# Mutating a nanobody against an AraC-type domain protein

The surface covered by this nanobody consisted of β-strands and adjoining loops, with exposed backbone and aliphatic side chains bordered by polar and charged groups. It belonged to an AraC-type arabinose-binding/dimerisation domain-containing protein from Neisseriaceae.

Target sequence: MKQYTLDPQALIGGVIAEDNDQQLVQLSLQRDNEIPVYETDAIVLLIVLNGSAQITTEKETIDTRGLQVVRLEPHEAHSIRALENHTNILVVKQLTHELVFSKKLRFGSCCL

Starting nanobody sequence: DVQLVESGGGLVQAGGSLRLSCAASGFTSRFATYYWGRQAPGKGREWVSGIIVATGITAYASSVKGRFTISRDNAKNTLYLQMNNLKPEDTALYYCARRDSPGSSLVYWGQGTQVTVSS

Here is the predicted structure of the unmutated complex.
């Protein structure tokens, strides 16, 4: 069992923890700070801890606030704009779950 | 010892471009975040951009969005700020900084490089 404590005074944020399966990132933003379009090959959960943020994908824009969770699929490009000061978001990236299963299914083109 | 040394500042006309560099010595943790900040004469320091080492996630203040691009070359341990479409309001001392983890109160600072944008 591991415990992580977030710092509400973090500037911009940073990595809280990572291993082969997951990466935990804190974002700590002031009003109108922007994270440009980002994508990854993992499932991403954006857990809004406090404050509010606008999240934009290719298909839609939504406003979020504390106690809301947004799920992004692999390769779902998104950007973030903080709508108020002291907006904290915990980002959970799930790095390897689907890859392990997919490797079992790709016998035709790659060494295992 | 961690040292951060900025370079690439200078005098440029409005609408021009500059690329700033920050050479970092010492080991960089994957948990680190690098920053560019600036201070105009008679003003407080302001945050410009940041990059989270392990993820490559970048963030920008609204005043520079779309004009400035932060990047990092891991092999050279060097942070960059590409500044395009410069405005007189961008005139400031630009400095890089590093925080080794989100919970760390310890921030390493460079001495800065001057950028002057003439109208």
């Amino acid at each position: 069992m591991k415990q992580y404590t977030l710092d509400p005074q973090a500037l911009i944020g940073g990595v809280i923890a990572e291993d082969n399966d997951q990466q935990l990132v804190q974002l700590s933003l002031q009003r109108d700070n922007e994270i440009p379009v980002y994508e990854t090959d993992a499932i991403v959960l954006l857990i809004v801890l406090n404050g509010s943020a606008q999240i934009t994908t290719e298909k839609e824009t939504i406003d979020t606030r504390g106690l809301q969770v947004v799920r992004l699929e692999p390769h779902e490009a998104h950007s973030i704009r903080a709508l108020e000061n002291h907006t904290n978001i915990l980002v959970v990236k799930q790095l390897t779950h689907e890859l392990v299963f997919s490797k079992k299914l790709r016998f035709g083109s790659c060494c295992l | 010892d961690v040292q951060l040394v900025e370079s690439g500042g200078g005098l440029v006309q409005a609408g021009g471009s500059l690329r700033l560099s920050c050479a970092a010595s010492g080991f960089t943790s994957r948990f680190a975040t690098y920053y560019w900040g600036r201070q105009a004469p008679g003003k407080g320091r302001e945050w410009v951009s940041g990059i989270i080492v392990a993820t490559g996630i970048t963030a920008y203040a609204s005043s520079v969005k779309g004009r400035f691009t932060i990047s990092r070359d891991n092999a050279k341990n060097t942070l960059y700020l590409q500044m395009n479409n410069l405005k007189p309001e961008d005139t400031a001392l630009y400095y890089c900084a590093r925080r080794d983890s989100p919970g760390s109160s310890l921030v390493y600072w460079g001495q800065g490089t001057q950028v002057t944008v003439s109208s």

Every structure and binding outcome described here was computed rather than measured. Each candidate was made from the best design so far, called the parent, and compared with it. The parent changed only when a candidate improved on it. Numbering runs sequentially along each chain, not by an antibody scheme. Residues belong to the binder unless assigned to the target.

## Candidate 1: I52V/P102N

Ile52 in CDR2 rested on target Gly14, and Pro102 in CDR3 lay against target Gly14, Val15 and Ile16. I52V/P102N was predicted to weaken binding greatly. No reliable model of the complex emerged. Shortening one side chain and replacing a rigid, nonpolar ring with an amide may have loosened the hold on this strand.

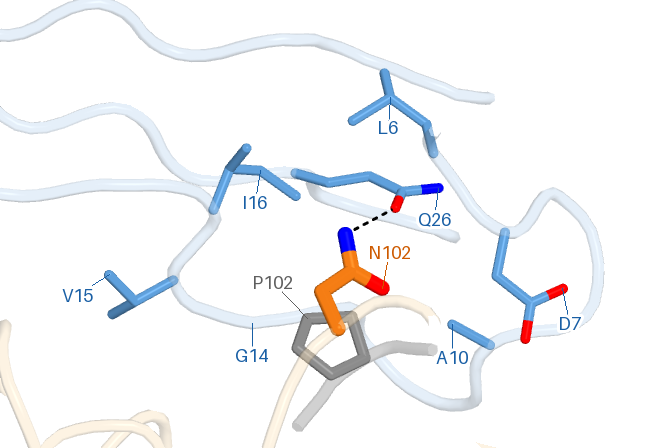
P102N beside target Gly14, Val15 and Ile16, with the old side chain gray, the new one orange and target residues blue. In every panel, a dashed line is a polar contact in that particular model; the text follows the consensus of the predictions, so the two can differ.

## Candidate 2: R30M/T55F

Arg30 in CDR1 formed a salt bridge with target Glu18, while Thr55 in CDR2 grazed target Val15, Gln23, Val25, Tyr38 and Lys93. When R30M/T55F was introduced, the modelled complex was much weaker. Phe55 pressed against most of that patch, but neutral Met30 gave up the salt bridge. The missing charge, the bulky ring or both could have been responsible.

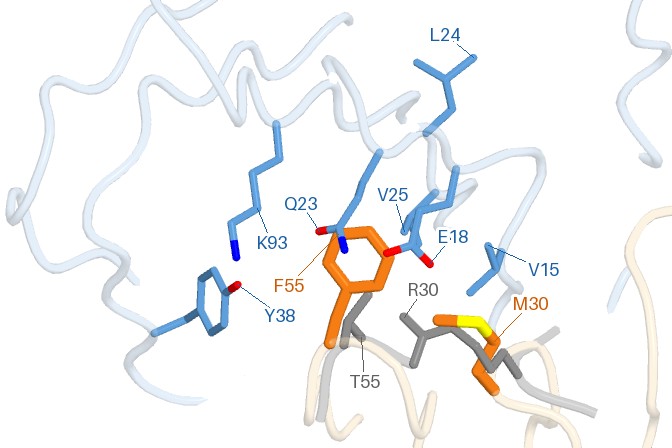
T55F and R30M near target Glu18, Gln23, Val25 and Lys93.

## Candidate 3: T33I/Y34M

In CDR1, Thr33 hydrogen-bonded to the backbone of target Gly13, and Tyr34 had no consistent target partner. Predicted affinity fell with T33I/Y34M. Ile33 met target Gly13 and Gly14 without the hydrogen bond, and Phe31 and Trp47 lost some packing. Met34 stayed off the target, so any effect it had was probably indirect.

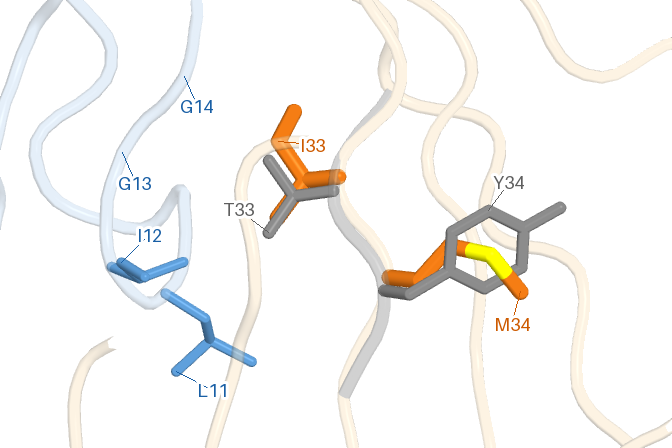
T33I and Y34M with the target stretch from Leu11 to Gly14.

## Candidate 4: I57V

Ile57 in CDR2 sat against target Ile35 and Tyr38. I57V was a large predicted loss for binding. Valine kept both partners, although Phe31 lost contact with target Ile16. The missing methyl group may have mattered for a close fit, but the contacts did not explain so large an effect.

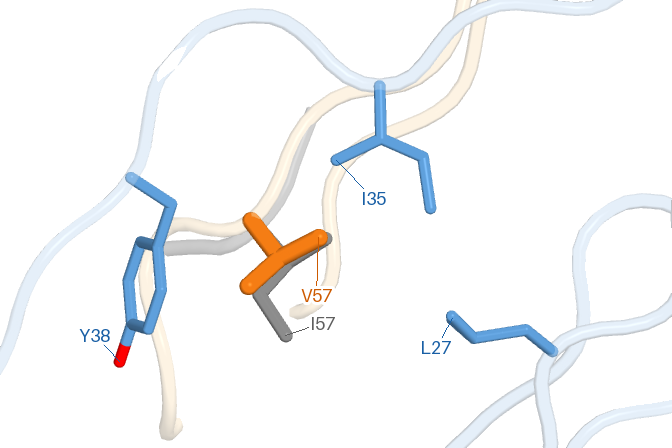
I57V beside target Leu27, Ile35 and Tyr38.

## Candidate 5: G50R/I52L

In CDR2, Gly50 just reached target Ile12, and Ile52 covered target Gly14. G50R/I52L weakened predicted binding severely, and the nanobody could not be placed with confidence. Arginine may have found no room where glycine had faced a hydrophobic side chain, though leucine's different branching could also have contributed.

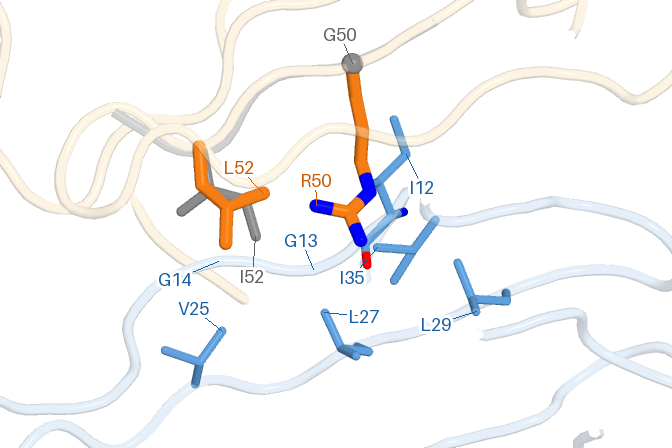
I52L and G50R, superimposed on the parent's bound position, near target Ile12, Gly13 and Gly14.

## Candidate 6: T55Y/R99K

Thr55 skimmed the patch around target Gln23 and Val25, and Arg99 in CDR3 brushed target Leu11. With T55Y/R99K, the predicted complex was far weaker. Its geometry was too uncertain to read. Tyrosine may have been too large, or lysine a poor substitute for arginine's broad hydrogen-bonding group.

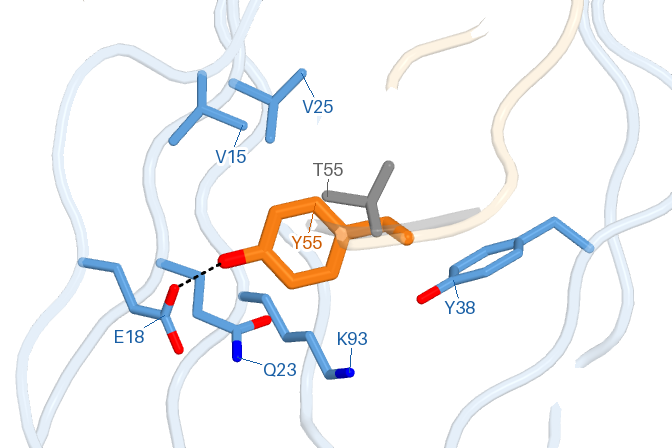
T55Y among target Gln23, Val25, Tyr38 and Lys93.

## Candidate 7: F31M/T33I

Phe31 in CDR1 spanned target Val15, Ile16 and Ala17, while Thr33 bonded to the backbone of target Gly13. Computed affinity went down with F31M/T33I. Met31 retained only target Val15, and Ile33 traded the hydrogen bond for packing along target Ile12 to Gly14. That packing apparently could not offset the lost contacts.

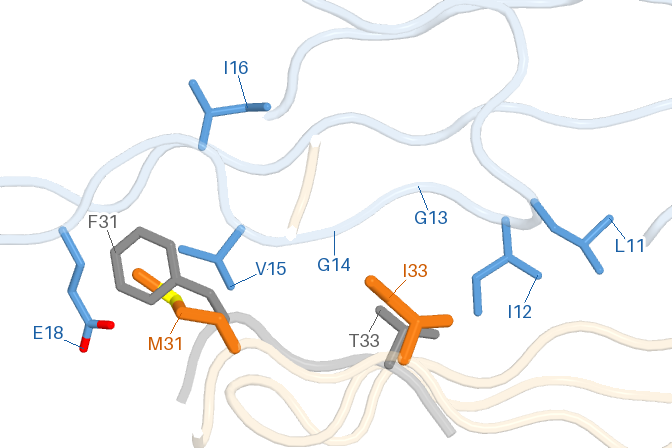
F31M and T33I along target Ile12 to Ile16.

## Candidate 8: F31L/G50L

Phe31 lay across target Val15 to Ala17, and Gly50 sat at the edge of target Ile12. F31L/G50L was a major loss for modelled binding, with no dependable bound arrangement. As with G50R, crowding at position 50 was plausible, but neither substitution was tested alone.

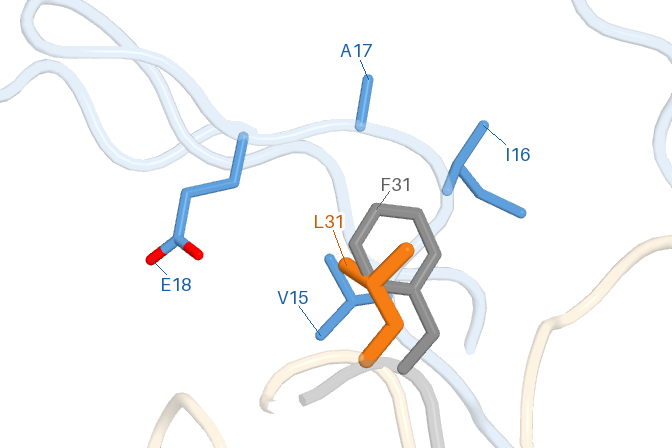
F31L beside target Val15, Ile16, Ala17 and Glu18.

## Candidate 9: I57F/G103H

Ile57 contacted target Ile35 and Tyr38, whereas Gly103 in CDR3 had no lasting target contact. I57F/G103H was predicted to weaken binding sharply. Phe57 exchanged target Ile35 for Val25, and His103 reached target Ile16 and hydrogen-bonded to the backbone of target Thr5. A poorly fitting ring or the loss of glycine's flexibility may have outweighed these additions.

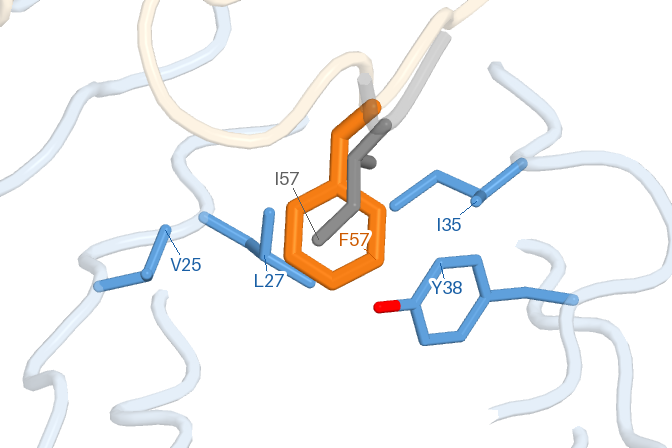
I57F among target Val25, Leu27, Ile35 and Tyr38.

## Candidate 10: A59E

Ala59 in CDR2 rested against target Ile12. When A59E was introduced, the computed complex was far weaker, and no trustworthy structure emerged. A larger, charged side chain probably fitted badly here, since burying a carboxylate against isoleucine strips away its water and offers no partner in return.

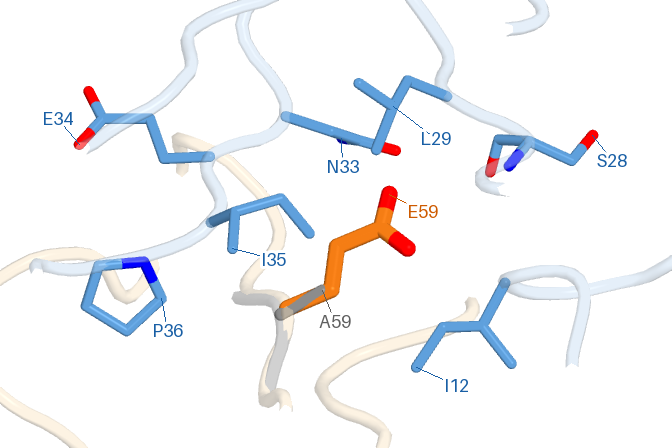
A59E near target Ile12, Asn33, Glu34 and Ile35.

## Candidate 11: R30L/Y35F

Arg30 paired with target Glu18. Tyr35 in CDR1 contacted target Leu11 and Ile12 and hydrogen-bonded to the former's backbone. Predicted affinity dropped with R30L/Y35F. Leu30 only grazed target Val15, and Phe35 kept just its packing with target Leu11. Removing the salt bridge, the hydroxyl or both was the likely cause.

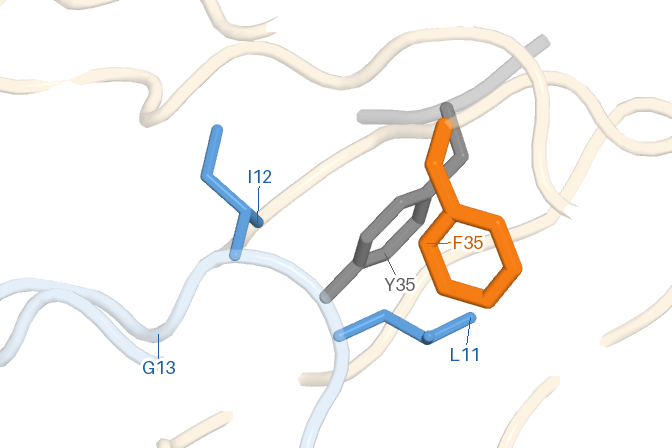
Y35F beside target Leu11, Ile12 and Gly13.

## Candidate 12: A54L

Ala54 in CDR2 hardly reached target Val15, Glu18 and Gln23. A54L was a predicted gain for binding, and this candidate became the parent. Leu54 settled against all three residues, although Phe31 lost its packing with target Ile16 and Ala17. The longer nonpolar side chain probably filled space that alanine had left open. Even glutamate and glutamine offer carbon stems for such packing.

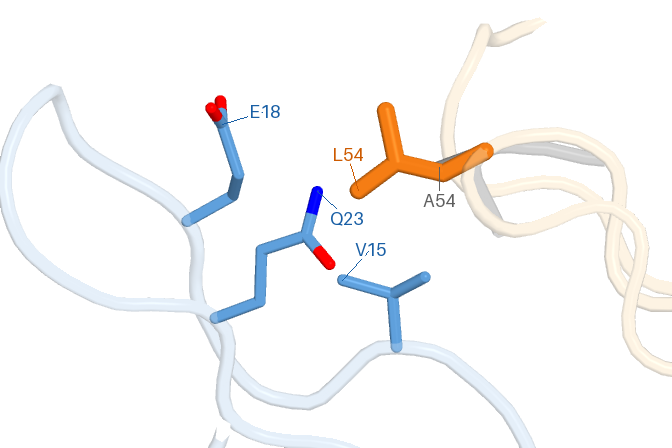
A54L with target Val15, Glu18 and Gln23.

## Candidate 13: L54W/T55H

Leu54 now covered target Val15, Glu18 and Gln23, while Thr55 brushed target Gln23, Val25 and Tyr38. L54W/T55H greatly weakened modelled binding. His55 gained packing and a hydrogen bond to target Gln23, but Trp54 held no consistent contact. Tryptophan may have been too broad for the space leucine had occupied, particularly next to another ring.

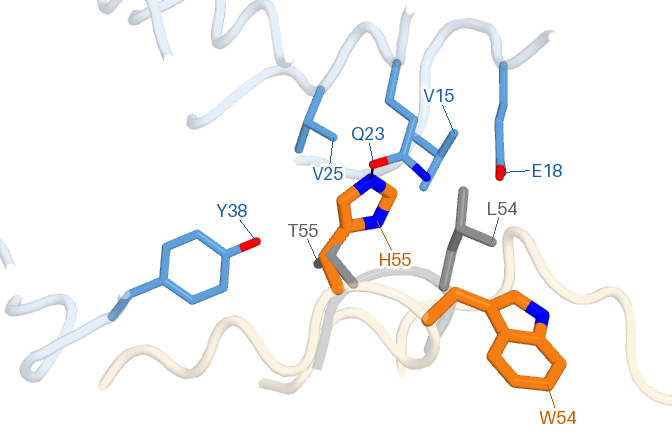
T55H and L54W near target Val15, Glu18, Gln23 and Val25.

## Candidate 14: T33R

Thr33 lay by target Gly13, whose backbone it had bonded in the starting design. With T33R, the predicted complex was much weaker. Arg33 touched that glycine and hydrogen-bonded to it, but the nanobody shifted and Tyr35 lost its bond to target Leu11. The long side chain probably could fit so close to the target backbone only by displacing the binder.

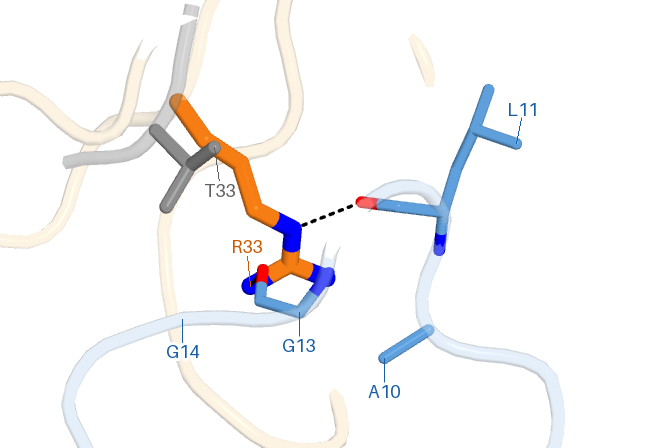
T33R beside target Ala10, Leu11, Gly13 and Gly14.

## Candidate 15: L54A/T55V

Leu54 pressed on target Val15, Glu18 and Gln23, and Thr55 skimmed target Gln23, Val25 and Tyr38. Computed affinity fell with L54A/T55V. Val55 met target Val25 and made a backbone hydrogen bond with target Tyr38, but Ala54 scarcely reached its neighbours. Because this undid the mutation that had helped on its own, losing leucine was the likelier cause.

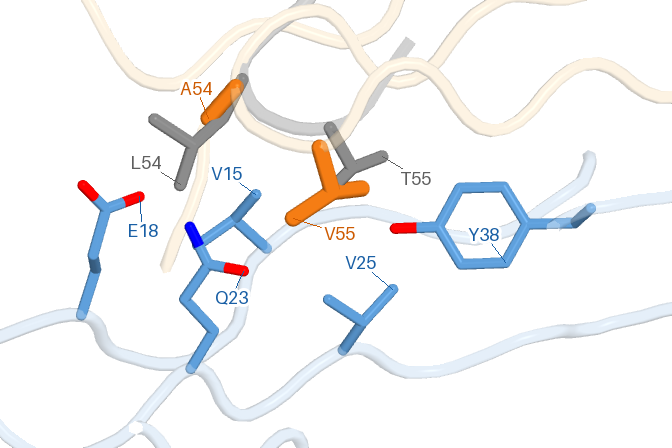
T55V and L54A near target Val15, Gln23, Val25 and Tyr38.

## Candidate 16: F31Y/P102V

In the parent, Phe31 contacted target Val15 and Glu18, and Pro102 lay on target Val15 and Ile16. F31Y/P102V was a gain for modelled binding, and both mutations joined A54L in the new parent. Tyr31 kept the ring's packing and added a hydrogen bond to target Glu18. Val102 extended its contacts to target Leu6, Asp7, Gly14 and Gln26, and its backbone bonded to that of target Val15. Unlike proline, valine has a backbone NH to offer a strand. Either new hydrogen bond, or the wider packing, could have supplied the gain.

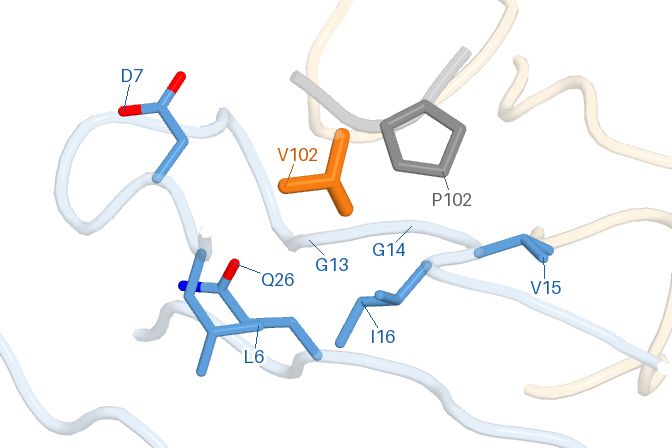
P102V among target Asp7, Gly14, Val15, Ile16 and Gln26.

## Candidate 17: I57T/T58S

Ile57 sat on target Ile35 and Tyr38, and its CDR2 neighbour Thr58 grazed target Glu34 to Pro36. I57T/T58S was predicted to weaken binding. Ser58 kept the same faint contacts, but Thr57 lost target Tyr38. More distant contacts also disappeared, including a salt bridge from Arg99 to target Asp7. Together with I57V, this suggested that the hydrophobic patch needed isoleucine's full length.

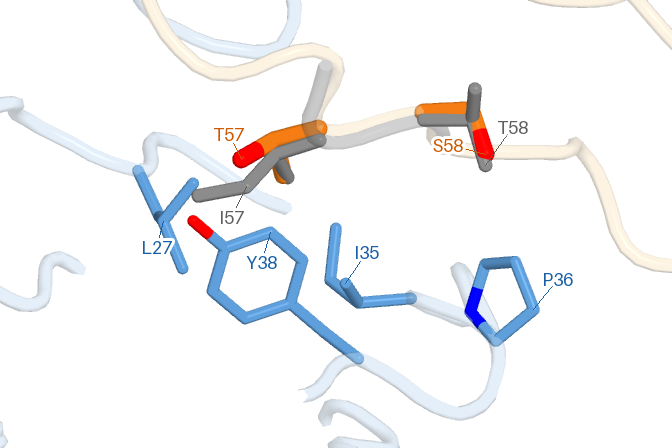
I57T and T58S beside target Ile35, Pro36 and Tyr38.

## Candidate 18: T33L/T55V

By now Thr33 only brushed target Gly13 to Val15, with no hydrogen bond, and Thr55 still sat loosely by target Gln23, Val25 and Tyr38. When T33L/T55V was introduced, the predicted complex was tighter, and both mutations were carried forward. Leu33 rested on target Ile12. Val55 contacted target Gln23, Val25 and Lys93 and made a backbone hydrogen bond with target Tyr38. Elsewhere, Ile52 reached target Val25, and Arg99 replaced Tyr35 in bonding to the backbone of target Leu11. Exchanging two underused polar side chains for nonpolar ones probably improved the fit, though their contributions could not be separated.

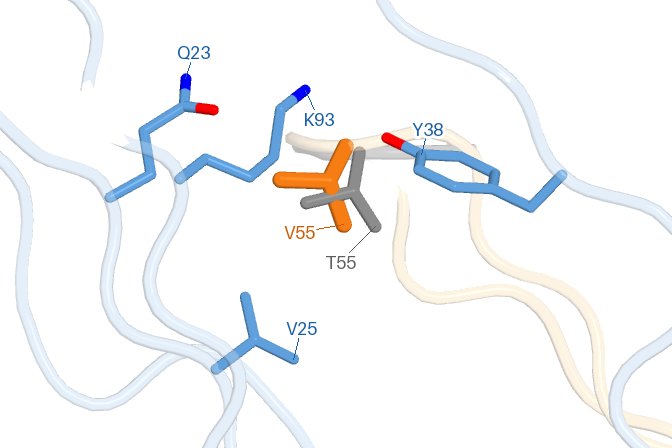
T55V among target Gln23, Val25, Tyr38 and Lys93.

## Candidate 19: R99S/V102K

Arg99 hydrogen-bonded to the backbone of target Leu11 and Gly13, and Val102 lay against target Asp7, Gly14 and Ile16. Predicted affinity fell steeply with R99S/V102K. Ser99 had no consistent partner, Lys102 retained only target Ile16, and Tyr35 lost target Ile12. Serine was probably too short to reach the backbone, and lysine may have suited the largely nonpolar strand poorly.

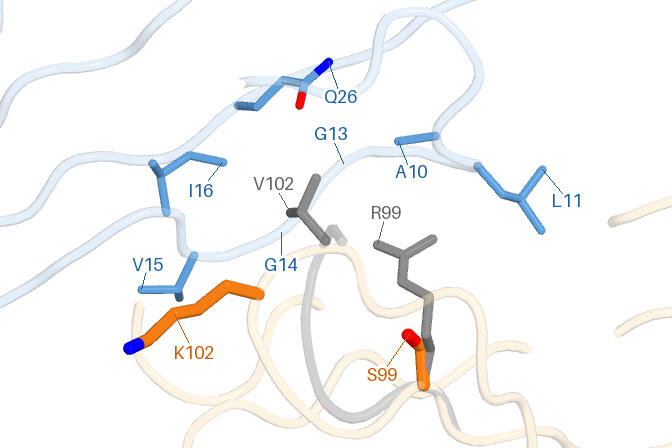
V102K and R99S near target Leu11, Gly13, Gly14 and Ile16.

## The final design

Candidate 18 was the best overall. It carried F31Y/T33L/A54L/T55V/P102V and was predicted to bind far better than the starting nanobody, with a confidently modelled interface.

Final nanobody sequence: DVQLVESGGGLVQAGGSLRLSCAASGFTSRYALYYWGRQAPGKGREWVSGIIVLVGITAYASSVKGRFTISRDNAKNTLYLQMNNLKPEDTALYYCARRDSVGSSLVYWGQGTQVTVSS

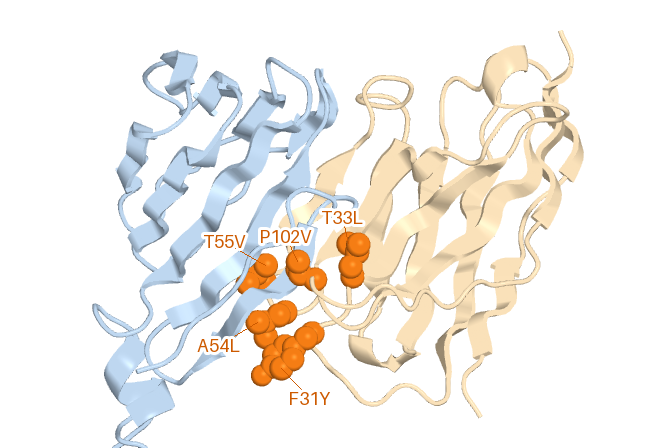
The whole final complex, with the target pale blue, the binder pale orange and the side chains that differ from the start as orange spheres.

## What this target wants from a binder

The predictions favored moderately sized nonpolar side chains over the target's strands and the loop at Ile12. Leu54, against target Val15, Glu18 and Gln23, was the only gain isolated by a single mutation. Leu33 with Val55, and Val102 with the hydrogen-bonding ring of Tyr31, were favored as pairs. Isoleucine remained the best choice at position 57, facing target Ile35 and Tyr38, while Tyr35, Trp47 and Ile52 covered target Leu11, Ile12 and Gly14.

The favored design also kept polar groups where they had partners: Arg30 and Tyr31 at target Glu18, and Arg99 at the backbone of target Leu11 and Gly13. Framework residues Tyr60, Ser62 and Lys65 lay along target Asp32 to Pro36 but were never varied.

The predictions argued most directly against arginine at position 33, valine at 57 and glutamate at 59. Paired mutations also cautioned, less conclusively, against enlarging Gly50, placing aromatic rings at 54 or 55, removing the ring at 31, putting polar side chains at 102, and replacing Arg30, Ile52 or Arg99.